# Binding a YybH family protein: a review of minibinder side chains

A phenylalanine on one strand of the target, a YybH family protein from Bacillota, marked a hydrophobic site that extended along the protein's C-terminal helix. A 70-residue minibinder met this surface with its first helix and part of its sheet. All structures and changes in binding described here were computed, and none was measured.

Target sequence: MSNKQAIIDKILKNEKAINERWNAGDYFGFLDCYIDDVTFVDPGIPSMFQSREEVRKKMELKFPYKEFPIVKSEYSNEKVVVSDGEDMAVLTYNLHNYIQGKNGKVLPLPLWHTTEVYQLIQGEWRIIHNHWSFAQVPELMESVQAIFTELAKED

Starting binder: SDDDDWDDIEVLRLFVLLVLGKNFTVELIKYKNDKGKIVTAFLFRAVDDPDKVLLAVKDDNGKTITFKLN

Folding the sequences together gives this model.
């Protein structure tokens, strides 16, 4: 196994383990890999966070993830690009989470895209940047835009 | 069916929370549309501002239409 392949395998294994911790109710475990001054963005924030502490506070304040437990996760398009110096890497993949519906149905959520930039720091692969976004779901986005428009109107 | 409509609405509620950071409660109601017809609709009530309400109704093609109630 090449050194680059060993790095690829480790990064993928750790990422999938983090998602399993989330699915088991550890909504803070993903922060373990972040550097203190990580940059982070997802659709739910208006700008880019500049620290792990800002990300942690978002997770504490606003999100009733317990109301939407993930019952299955599917991965696709996983790719890790490792630098020639073997001290930086970029992980990209799609994440397809599923929740339990009212009739026992397993319901797909919109597909995630992610980019995670890693740096080797003191022998550990740490995340220095993470960007999450959704694949286009036109009909769902129309509903969100309509809700946003209504919420933007003055009271 | 009503159960399938509830599943669609729960996915929308979660997606609105993920994309807009806005949490709603949802209840099923009867609503009289502009043509005088009684339709089933879903009332979204903002958790942080309970006076902020939206009504979601599916059109004849199954597409959800949202608007604000006074």
């Amino acid at each position: 196994m090449s050194n680059k392949q060993a790095i690829i395998d480790k990064i993928l294994k750790n990422e999938k383990a983090i998602n399993e911790r989330w699915n088991a109710g550890d909504y803070f475990g993903f922060l373990d890999c972040y550097i203190d001054d990580v940059t982070f963005v997802d659709p739910g924030i208006p700008s880019m966070f500049q620290s792990r502490e800002e990300v942690r506070k978002k997770m504490e304040l606003k999100f009733p993830y317990k109301e939407f437990p993930i019952v299955k996760s599917e991965y696709s398009n996983e790719k890790v690009v490792v630098s020639d110096g073997e001290d930086m890497a970029v992980l990209t993949y799609n994440l397809h989470n599923y929740i339990q519906g009212k009739n026992g149905k397993v319901l797909p959520l919109p597909l995630w895209h992610t980019t995670e930039v890693y740096q080797l720091i003191q022998g550990e692969w740490r995340i220095i940047h993470n960007h999450w976004s959704f694949a286009q779901v036109p009909e769902l986005m129309e509903s969100v835009q309509a809700i946003f428009t209504e919420l933007a109107k003055e009271d | 069916s009503d159960d399938d409509d509830w599943d669609d609405i729960e996915v929308l509620r979660l997606f609105v929370l993920l994309v807009l950071g806005k949490n709603f409660t949802v209840e099923l109601i009867k609503y009289k549309n502009d043509k005088g017809k009684i339709v089933t609709a879903f009332l979204f009530r903002a958790v942080d501002d309970p006076d902020k309400v939206l009504l979601a109704v599916k059109d004849d093609n199954g597409k959800t239409i949202t608007f604000k109630l006074n």

That phenylalanine, target Phe134, initially touched binder Phe15, Leu18 and Val19. Each mutant was made from the incumbent, the best design up to that point, and compared with it.

## The binder's helix and fourth strand

With Leu17Phe and Lys68Arg, the binder was predicted to hold the target more tightly. In the binder's helix, Leu17 had rested against target Phe63 and Pro64, whereas Phe17 met Phe63 and Tyr65, aromatic company for the new ring. On the fourth strand, Arg68 kept the lysine's contacts with target Glu150 and added hydrogen bonds to the backbone of Glu150 and Lys153, as a guanidinium group is well equipped to do. Either swap could have supplied the gain, and both were carried forward.

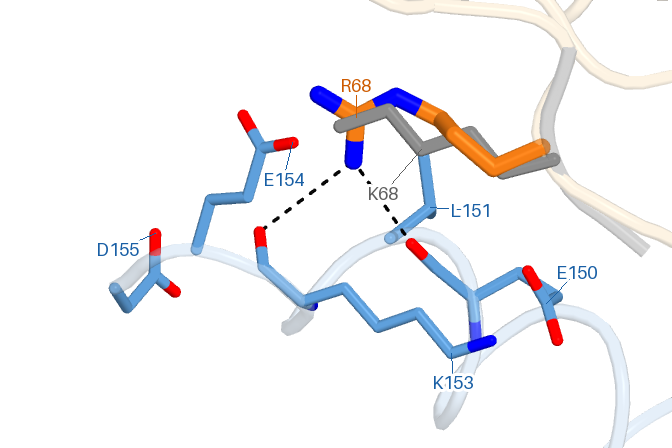
Lys68Arg beside target Glu150, Lys153 and Asp155, with the old side chain gray, the new one orange and target residues blue. In every panel, a dashed line is a polar contact in that particular model; some don't hold up in repeat predictions, and the text doesn't count them.

The predicted affinity conferred by Glu10Phe and Thr66Arg roughly equalled the incumbent's. Binder Glu10 had touched target Phe68 while lying near the like charge of Glu67. Phenylalanine removed that repulsion and also reached target Ile99 and Gly101. Binder Thr66 had only grazed the target, Arg66 found no steady partner, and nearby Arg68 lost some contact with target Glu150. Gains and losses may have cancelled, and neither swap was kept.

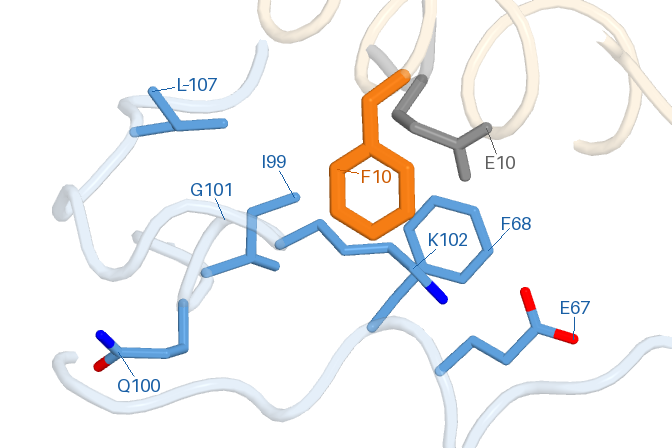
Glu10Phe near target Glu67, Phe68, Ile99 and Gly101.

The Leu14Ile and Thr66Val mutant was modelled as a better binder than the incumbent. Ile14, in the binder's helix, touched target Phe68 and Leu109 just as leucine had. The clearer change was on the fourth strand, where Val66 settled against target Ala146, Ile147 and Glu150, which threonine had scarcely reached. A methyl in place of a hydroxyl plausibly suited that surface, though the swaps were not separated. Both entered the incumbent.

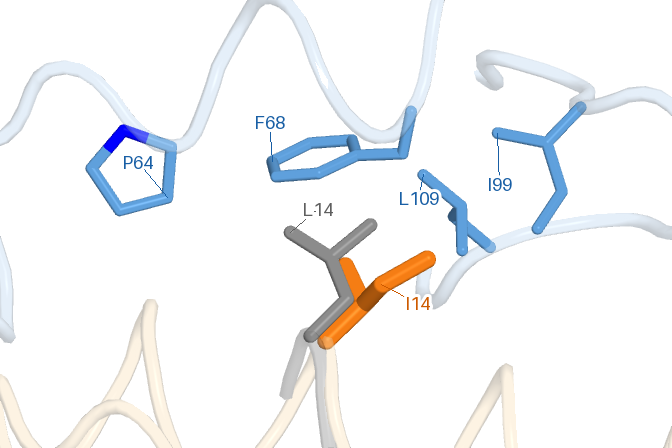
Leu14Ile with target Pro64, Phe68, Ile99 and Leu109.

Taken together, Lys52Leu and Arg68Asn appeared in the prediction to disfavor binding strongly. In a binder loop, Leu52 touched target Leu151 and Glu154 but could not replace lysine's hydrogen bond to the Leu151 backbone. Asn68 bonded to target Glu154, giving up arginine's hydrogen bonds to Glu150 and Lys153 and the salt bridge it had by then formed with Asp155. The target's acidic tail probably preferred long, positive donors, and the incumbent stood.

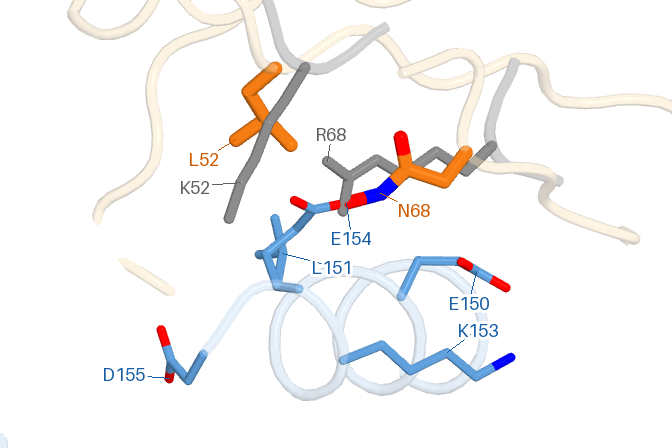
Arg68Asn and Lys52Leu beside target Glu150, Leu151, Glu154 and Asp155.

## The aromatic middle of the helix

After Phe15Tyr and Phe17His, the computed affinity was lower. Binder Tyr15 retained target Pro110, Phe134, Leu140, Met141 and Val144 but lost Val137. His17 left the phenylalanine's partners, now target Pro64 and Tyr65, to touch Phe63 and hydrogen-bond to its backbone. Both swaps brought polar atoms into largely nonpolar surroundings, where shedding water may have cost more than the new bond repaid. Neither was retained.

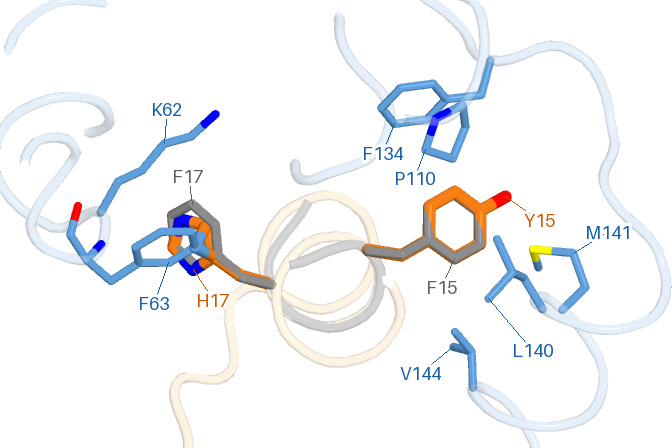
Phe15Tyr and Phe17His among target Phe63, Pro110, Phe134 and Met141.

## The sheet against the target's C-terminal helix

Phe67Lys was predicted to make the binder grip more tightly. Old and new side chains alike only brushed target Glu150 from the fourth strand, so direct contacts did not explain the result. Elsewhere, binder Val11 gained target Leu109, and binder Arg68 gained a hydrogen bond to the backbone of target Leu151, suggesting an indirect effect. Lys67 was carried forward.

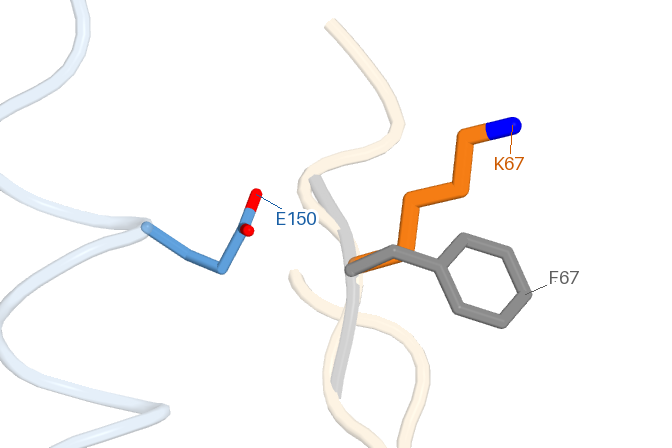
Phe67Lys near target Glu150.

The modelled affinity conferred by Leu54His trailed the incumbent's by a wide margin. From the binder's third strand, Leu54 had covered target Ile147, Glu150 and Leu151, while histidine held only Glu150. Binder Arg68 also lost hydrogen bonds to the target's tail. This lone swap suggested that a flat, polar ring was a poor match for the aliphatic face of the target helix, and leucine stayed.

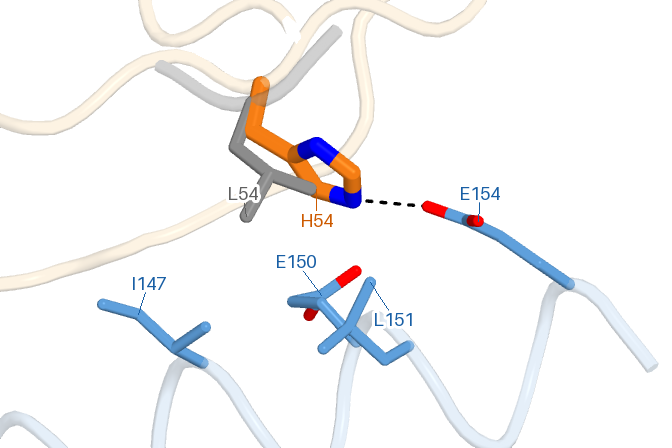
Leu54His facing target Ile147, Glu150 and Leu151.

## The ends of the helix and their neighbors

The Leu18Gln and Val19Ile mutant was predicted to be a far worse binder than the incumbent. Binder Leu18 had touched target Phe134 and shared a backbone hydrogen bond with Gly44, while Val19 had met target Pro43, Phe134 and Val144. The mutant could not be placed reliably, so its contacts were unknown, and it was dropped. A polar amide beside target Phe134 was one possible cause, though the isoleucine could not be excluded.

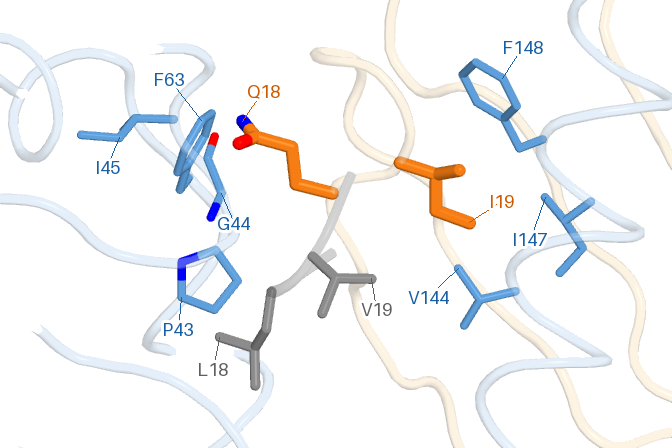
Val19Ile and Leu18Gln laid onto the incumbent's pose, near target Pro43, Gly44, Phe63 and Val144.

As a pair, Trp6Asp and Lys22Met were computed to disfavor binding heavily. Early in the binder's helix, Trp6 had leaned on target Lys102, and in the loop after it, Lys22 had touched target Leu151. No trustworthy arrangement of the complex emerged to explain the result. Losing tryptophan's broad surface may have mattered, but neither swap was isolated, and both were set aside.

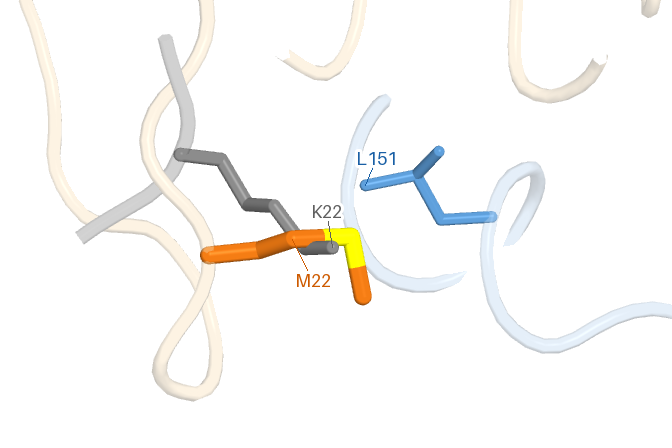
Lys22Met superimposed on the incumbent's pose, beside target Leu151.

After Leu20Ile and Leu54Ile, the expected affinity was much lower. At the end of the binder's helix, Ile20 kept target Phe148 but lost Val144. In the sheet, Ile54 kept target Glu150 and Leu151 but lost Ile147, as histidine had. Since isoleucine is about as hydrophobic as leucine but branches nearer the backbone, shape was the likelier problem. Both leucines remained.

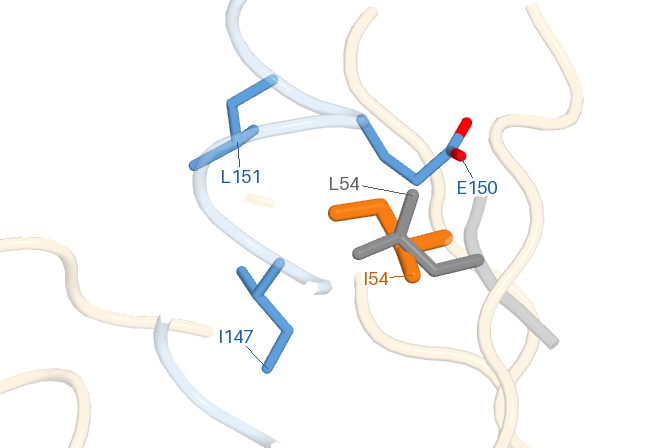
Leu54Ile with target Ile147, Glu150 and Leu151.

Carrying Asp7Ala and Arg13Phe, the binder was predicted to hold the target far more loosely. Binder Asp7 had lain against target Gly101, Lys102 and Leu107 and hydrogen-bonded to the Lys102 backbone, whereas alanine reached only Leu107. Phe13 exchanged arginine's salt bridge with target Glu67 for contact with Ile147. New nonpolar contact apparently failed to replace the polar anchors, and the swaps were discarded.

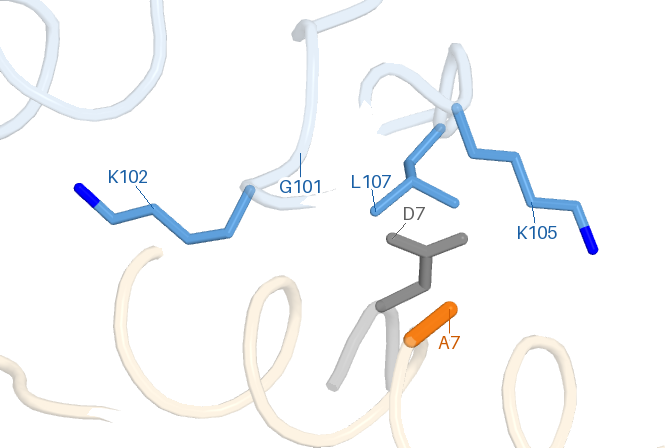
Asp7Ala beside target Gly101, Lys102, Lys105 and Leu107.

The computed affinity conferred by Asp7Leu and Leu12Val fell far short of the incumbent's. Binder Leu7 touched target Asn103, Lys105 and Leu107 but, like alanine, lacked aspartate's bond to Lys102. In both mutants, binder Asp3 also lost its hydrogen bond to target Asn103. Meanwhile the shorter Val12 kept target Ser143 and released Leu140 and Ile147. Either swap could have been costly, and neither was kept.

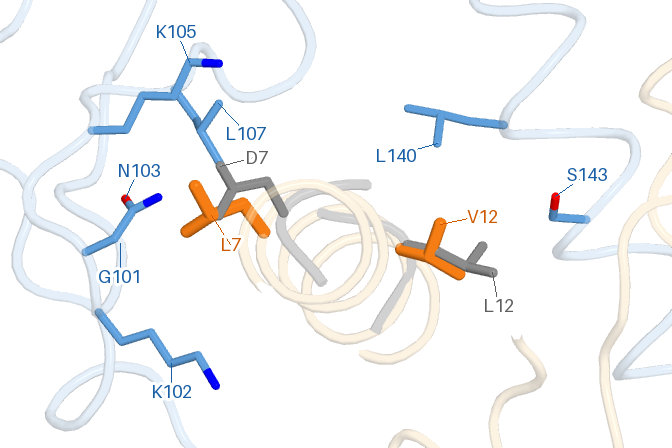
Asp7Leu and Leu12Val with target Lys102, Asn103, Leu107, Leu140 and Ser143.

## The hydrophobic patch around target Phe134

The Val19Leu and Phe44Met mutant was predicted to be a better binder than the incumbent. Binder Leu19 stayed on target Phe134 and traded valine's Pro43 and Val144 contacts for Met141. On the binder's second strand, Met44 rested against target Ile147, which phenylalanine had hardly touched. Binder Val16 and Lys22 also picked up target Phe148. Leucine's reach or methionine's flexibility may have improved the fit, and both swaps joined the incumbent.

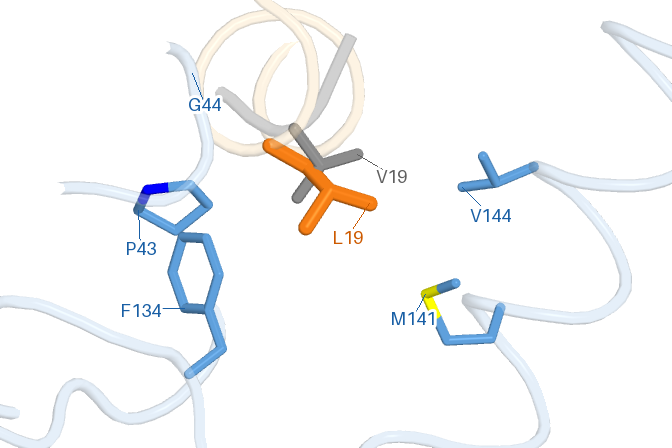
Val19Leu among target Pro43, Phe134, Met141 and Val144.

Taken on its own, Phe15Leu appeared in the model to disfavor binding sharply. The binder's leucine still met target Pro110, Phe134, Leu140 and Val144, but no longer reached Val137 or Met141. Together with the tyrosine mutant, this suggested a pocket best filled by a large ring without a polar tip. Phe15 stayed.

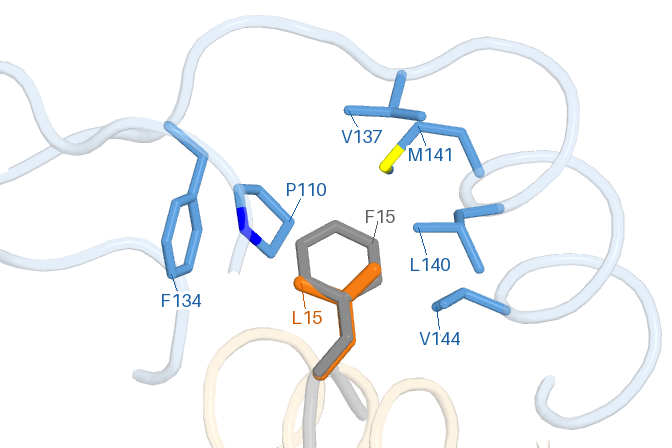
Phe15Leu surrounded by target Pro110, Phe134, Val137, Leu140, Met141 and Val144.

## The binder's loops and the adjoining core

After Asn23Trp and Lys52Arg, the predicted affinity was far lower. Both sat in binder loops, where Asn23 had skimmed target Pro64 and Lys52 had touched target Leu151 and bonded to its backbone. The mutant's placement was too uncertain to yield contacts. Crowding by tryptophan was conceivable, as was a poor fit for arginine, and the incumbent was unchanged.

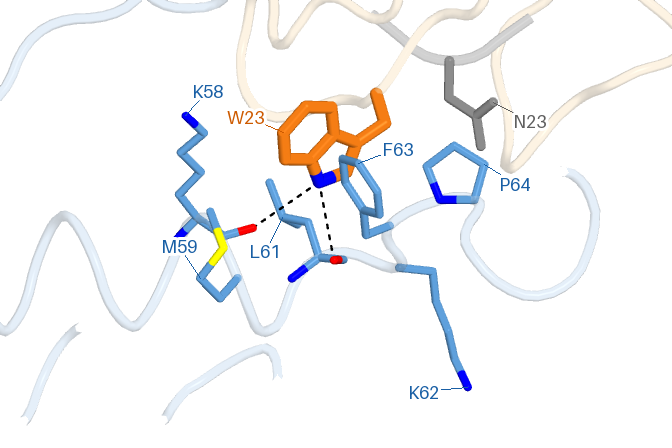
Asn23Trp overlaid on the incumbent's pose, near target Lys58, Lys62, Phe63 and Pro64.

With Leu19Arg and Asn70Glu, the binder was modelled as binding much more loosely. Arg19 made only glancing contact where leucine had rested on target Phe134 and Met141. At the binder's C terminus, Glu70 put a negative charge near target Asp155, which asparagine had merely brushed. A charge in a hydrophobic patch and repulsion at the tail were both plausible penalties, and the pair was dropped.

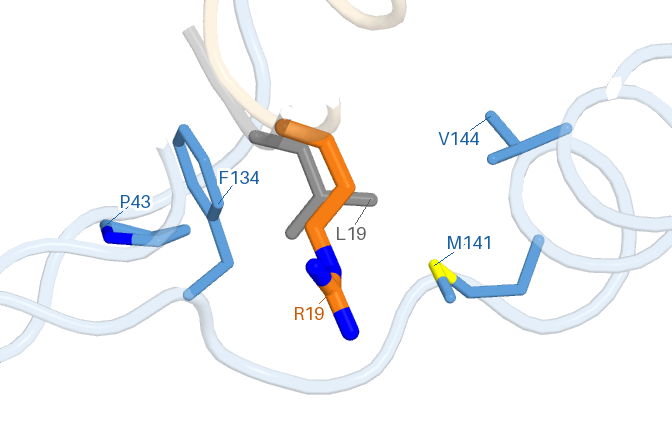
Leu19Arg with target Pro43, Phe134, Met141 and Val144.

The expected affinity conferred by Leu54Tyr and Lys67Leu lagged far behind the incumbent's. Binder Tyr54 repeated the histidine pattern, keeping target Glu150 while losing Ile147 and Leu151, and binder Met44 lost target Ile147 too. Leu67 removed a positive charge near target Lys153 but made no lasting contact. The lost packing seemed the likelier cause, although the mutant also gave up a previously favored lysine. Neither swap was adopted.

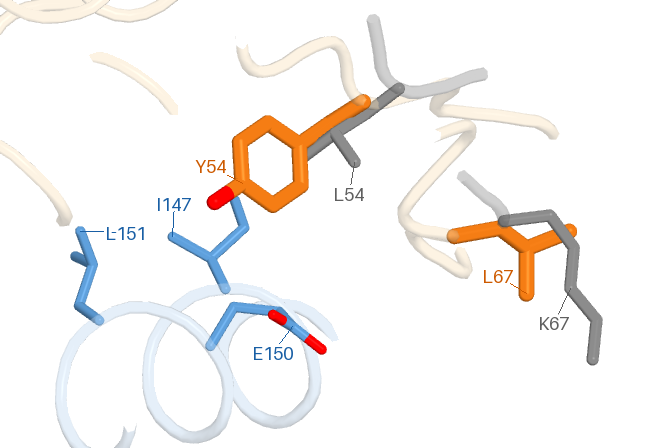
Leu54Tyr and Lys67Leu near target Ile147, Glu150 and Leu151.

## The helix and the charged rim of the site

The Ile14Tyr and Phe17Lys mutant was computed to be a worse binder than the incumbent. Binder Tyr14 kept isoleucine's partners, target Phe68 and Leu109. Lys17 retained target Pro64 and formed a salt bridge with Glu67, but surrendered the ring's contacts with Lys62, Tyr65 and Phe68. The ion pair may have been worth less than that packing, and both swaps were left behind.

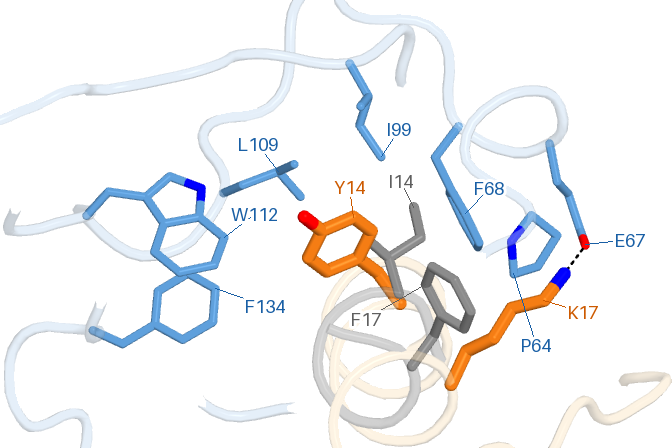
Phe17Lys and Ile14Tyr among target Pro64, Glu67, Phe68 and Leu109.

Together, Leu19Phe and Gly21Asp were predicted to disfavor binding. Binder Phe19 kept target Phe134, lost Met141, reached Pro110 and Trp112, and shared a backbone hydrogen bond with Gly44. In the following loop, where glycine had scarcely met the target, Asp21 touched target Gly44 and formed salt bridges with Lys58 and Lys62, but lay near Asp42. That repulsion may have outweighed the gains, as may the loss of target Val137 by binder Phe15 and of target Phe134 by binder Leu18. The incumbent stood.

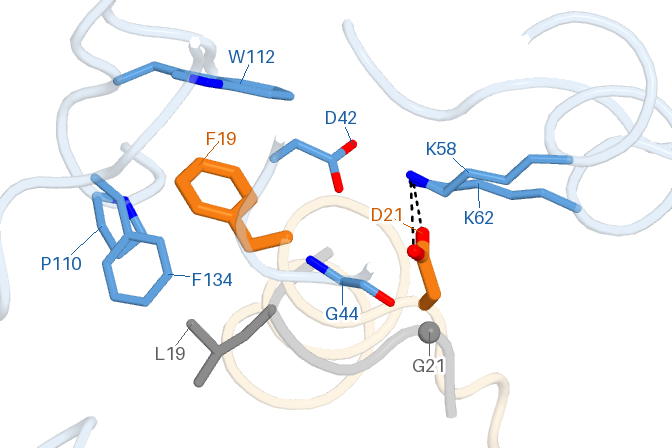
Leu19Phe and Gly21Asp with target Asp42, Lys58, Lys62, Trp112 and Phe134.

## The whole interface

The best design combined Leu14Ile, Leu17Phe, Val19Leu, Phe44Met, Thr66Val, Phe67Lys and Lys68Arg. It was predicted to bind far better than the start, with a confidently modelled interface.

Final binder: SDDDDWDDIEVLRIFVFLLLGKNFTVELIKYKNDKGKIVTAFLMRAVDDPDKVLLAVKDDNGKTIVKRLN

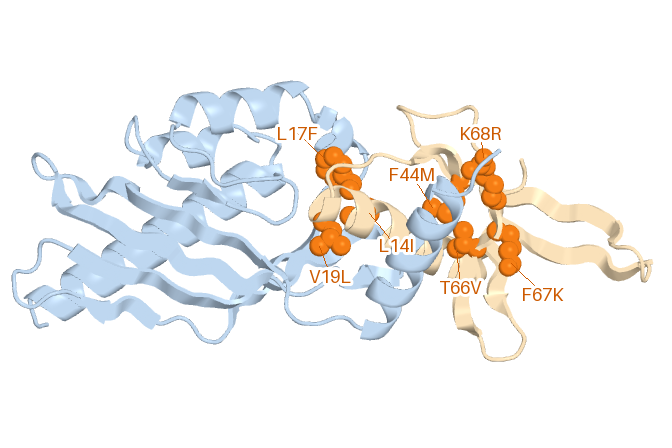
The final complex, with the target pale blue, the binder pale orange and side chains that differ from the start as orange spheres.

The predictions favored a closely fitted hydrophobic core. The firmest evidence, from single swaps, supported binder Phe15 in the pocket beside target Phe134 and binder Leu54 against target Ile147 and Leu151. Paired swaps pointed less directly to phenylalanine at binder position 17, leucines at 12, 18, 19 and 20, and nonpolar side chains at 14, 44 and 66.

Around that core, they favored specific polar anchors: binder Asp7 for the backbone of target Lys102, binder Arg13 for target Glu67, and binder Lys52 and Arg68 for the target's C-terminal end. Lysine was also preferred to phenylalanine at binder position 67, despite making little contact. The predictions argued against polar or charged groups in the core, shorter side chains at binder positions 12 and 15, rings or altered branching at 54 and, more tentatively, acidic residues near target Asp42 or Asp155.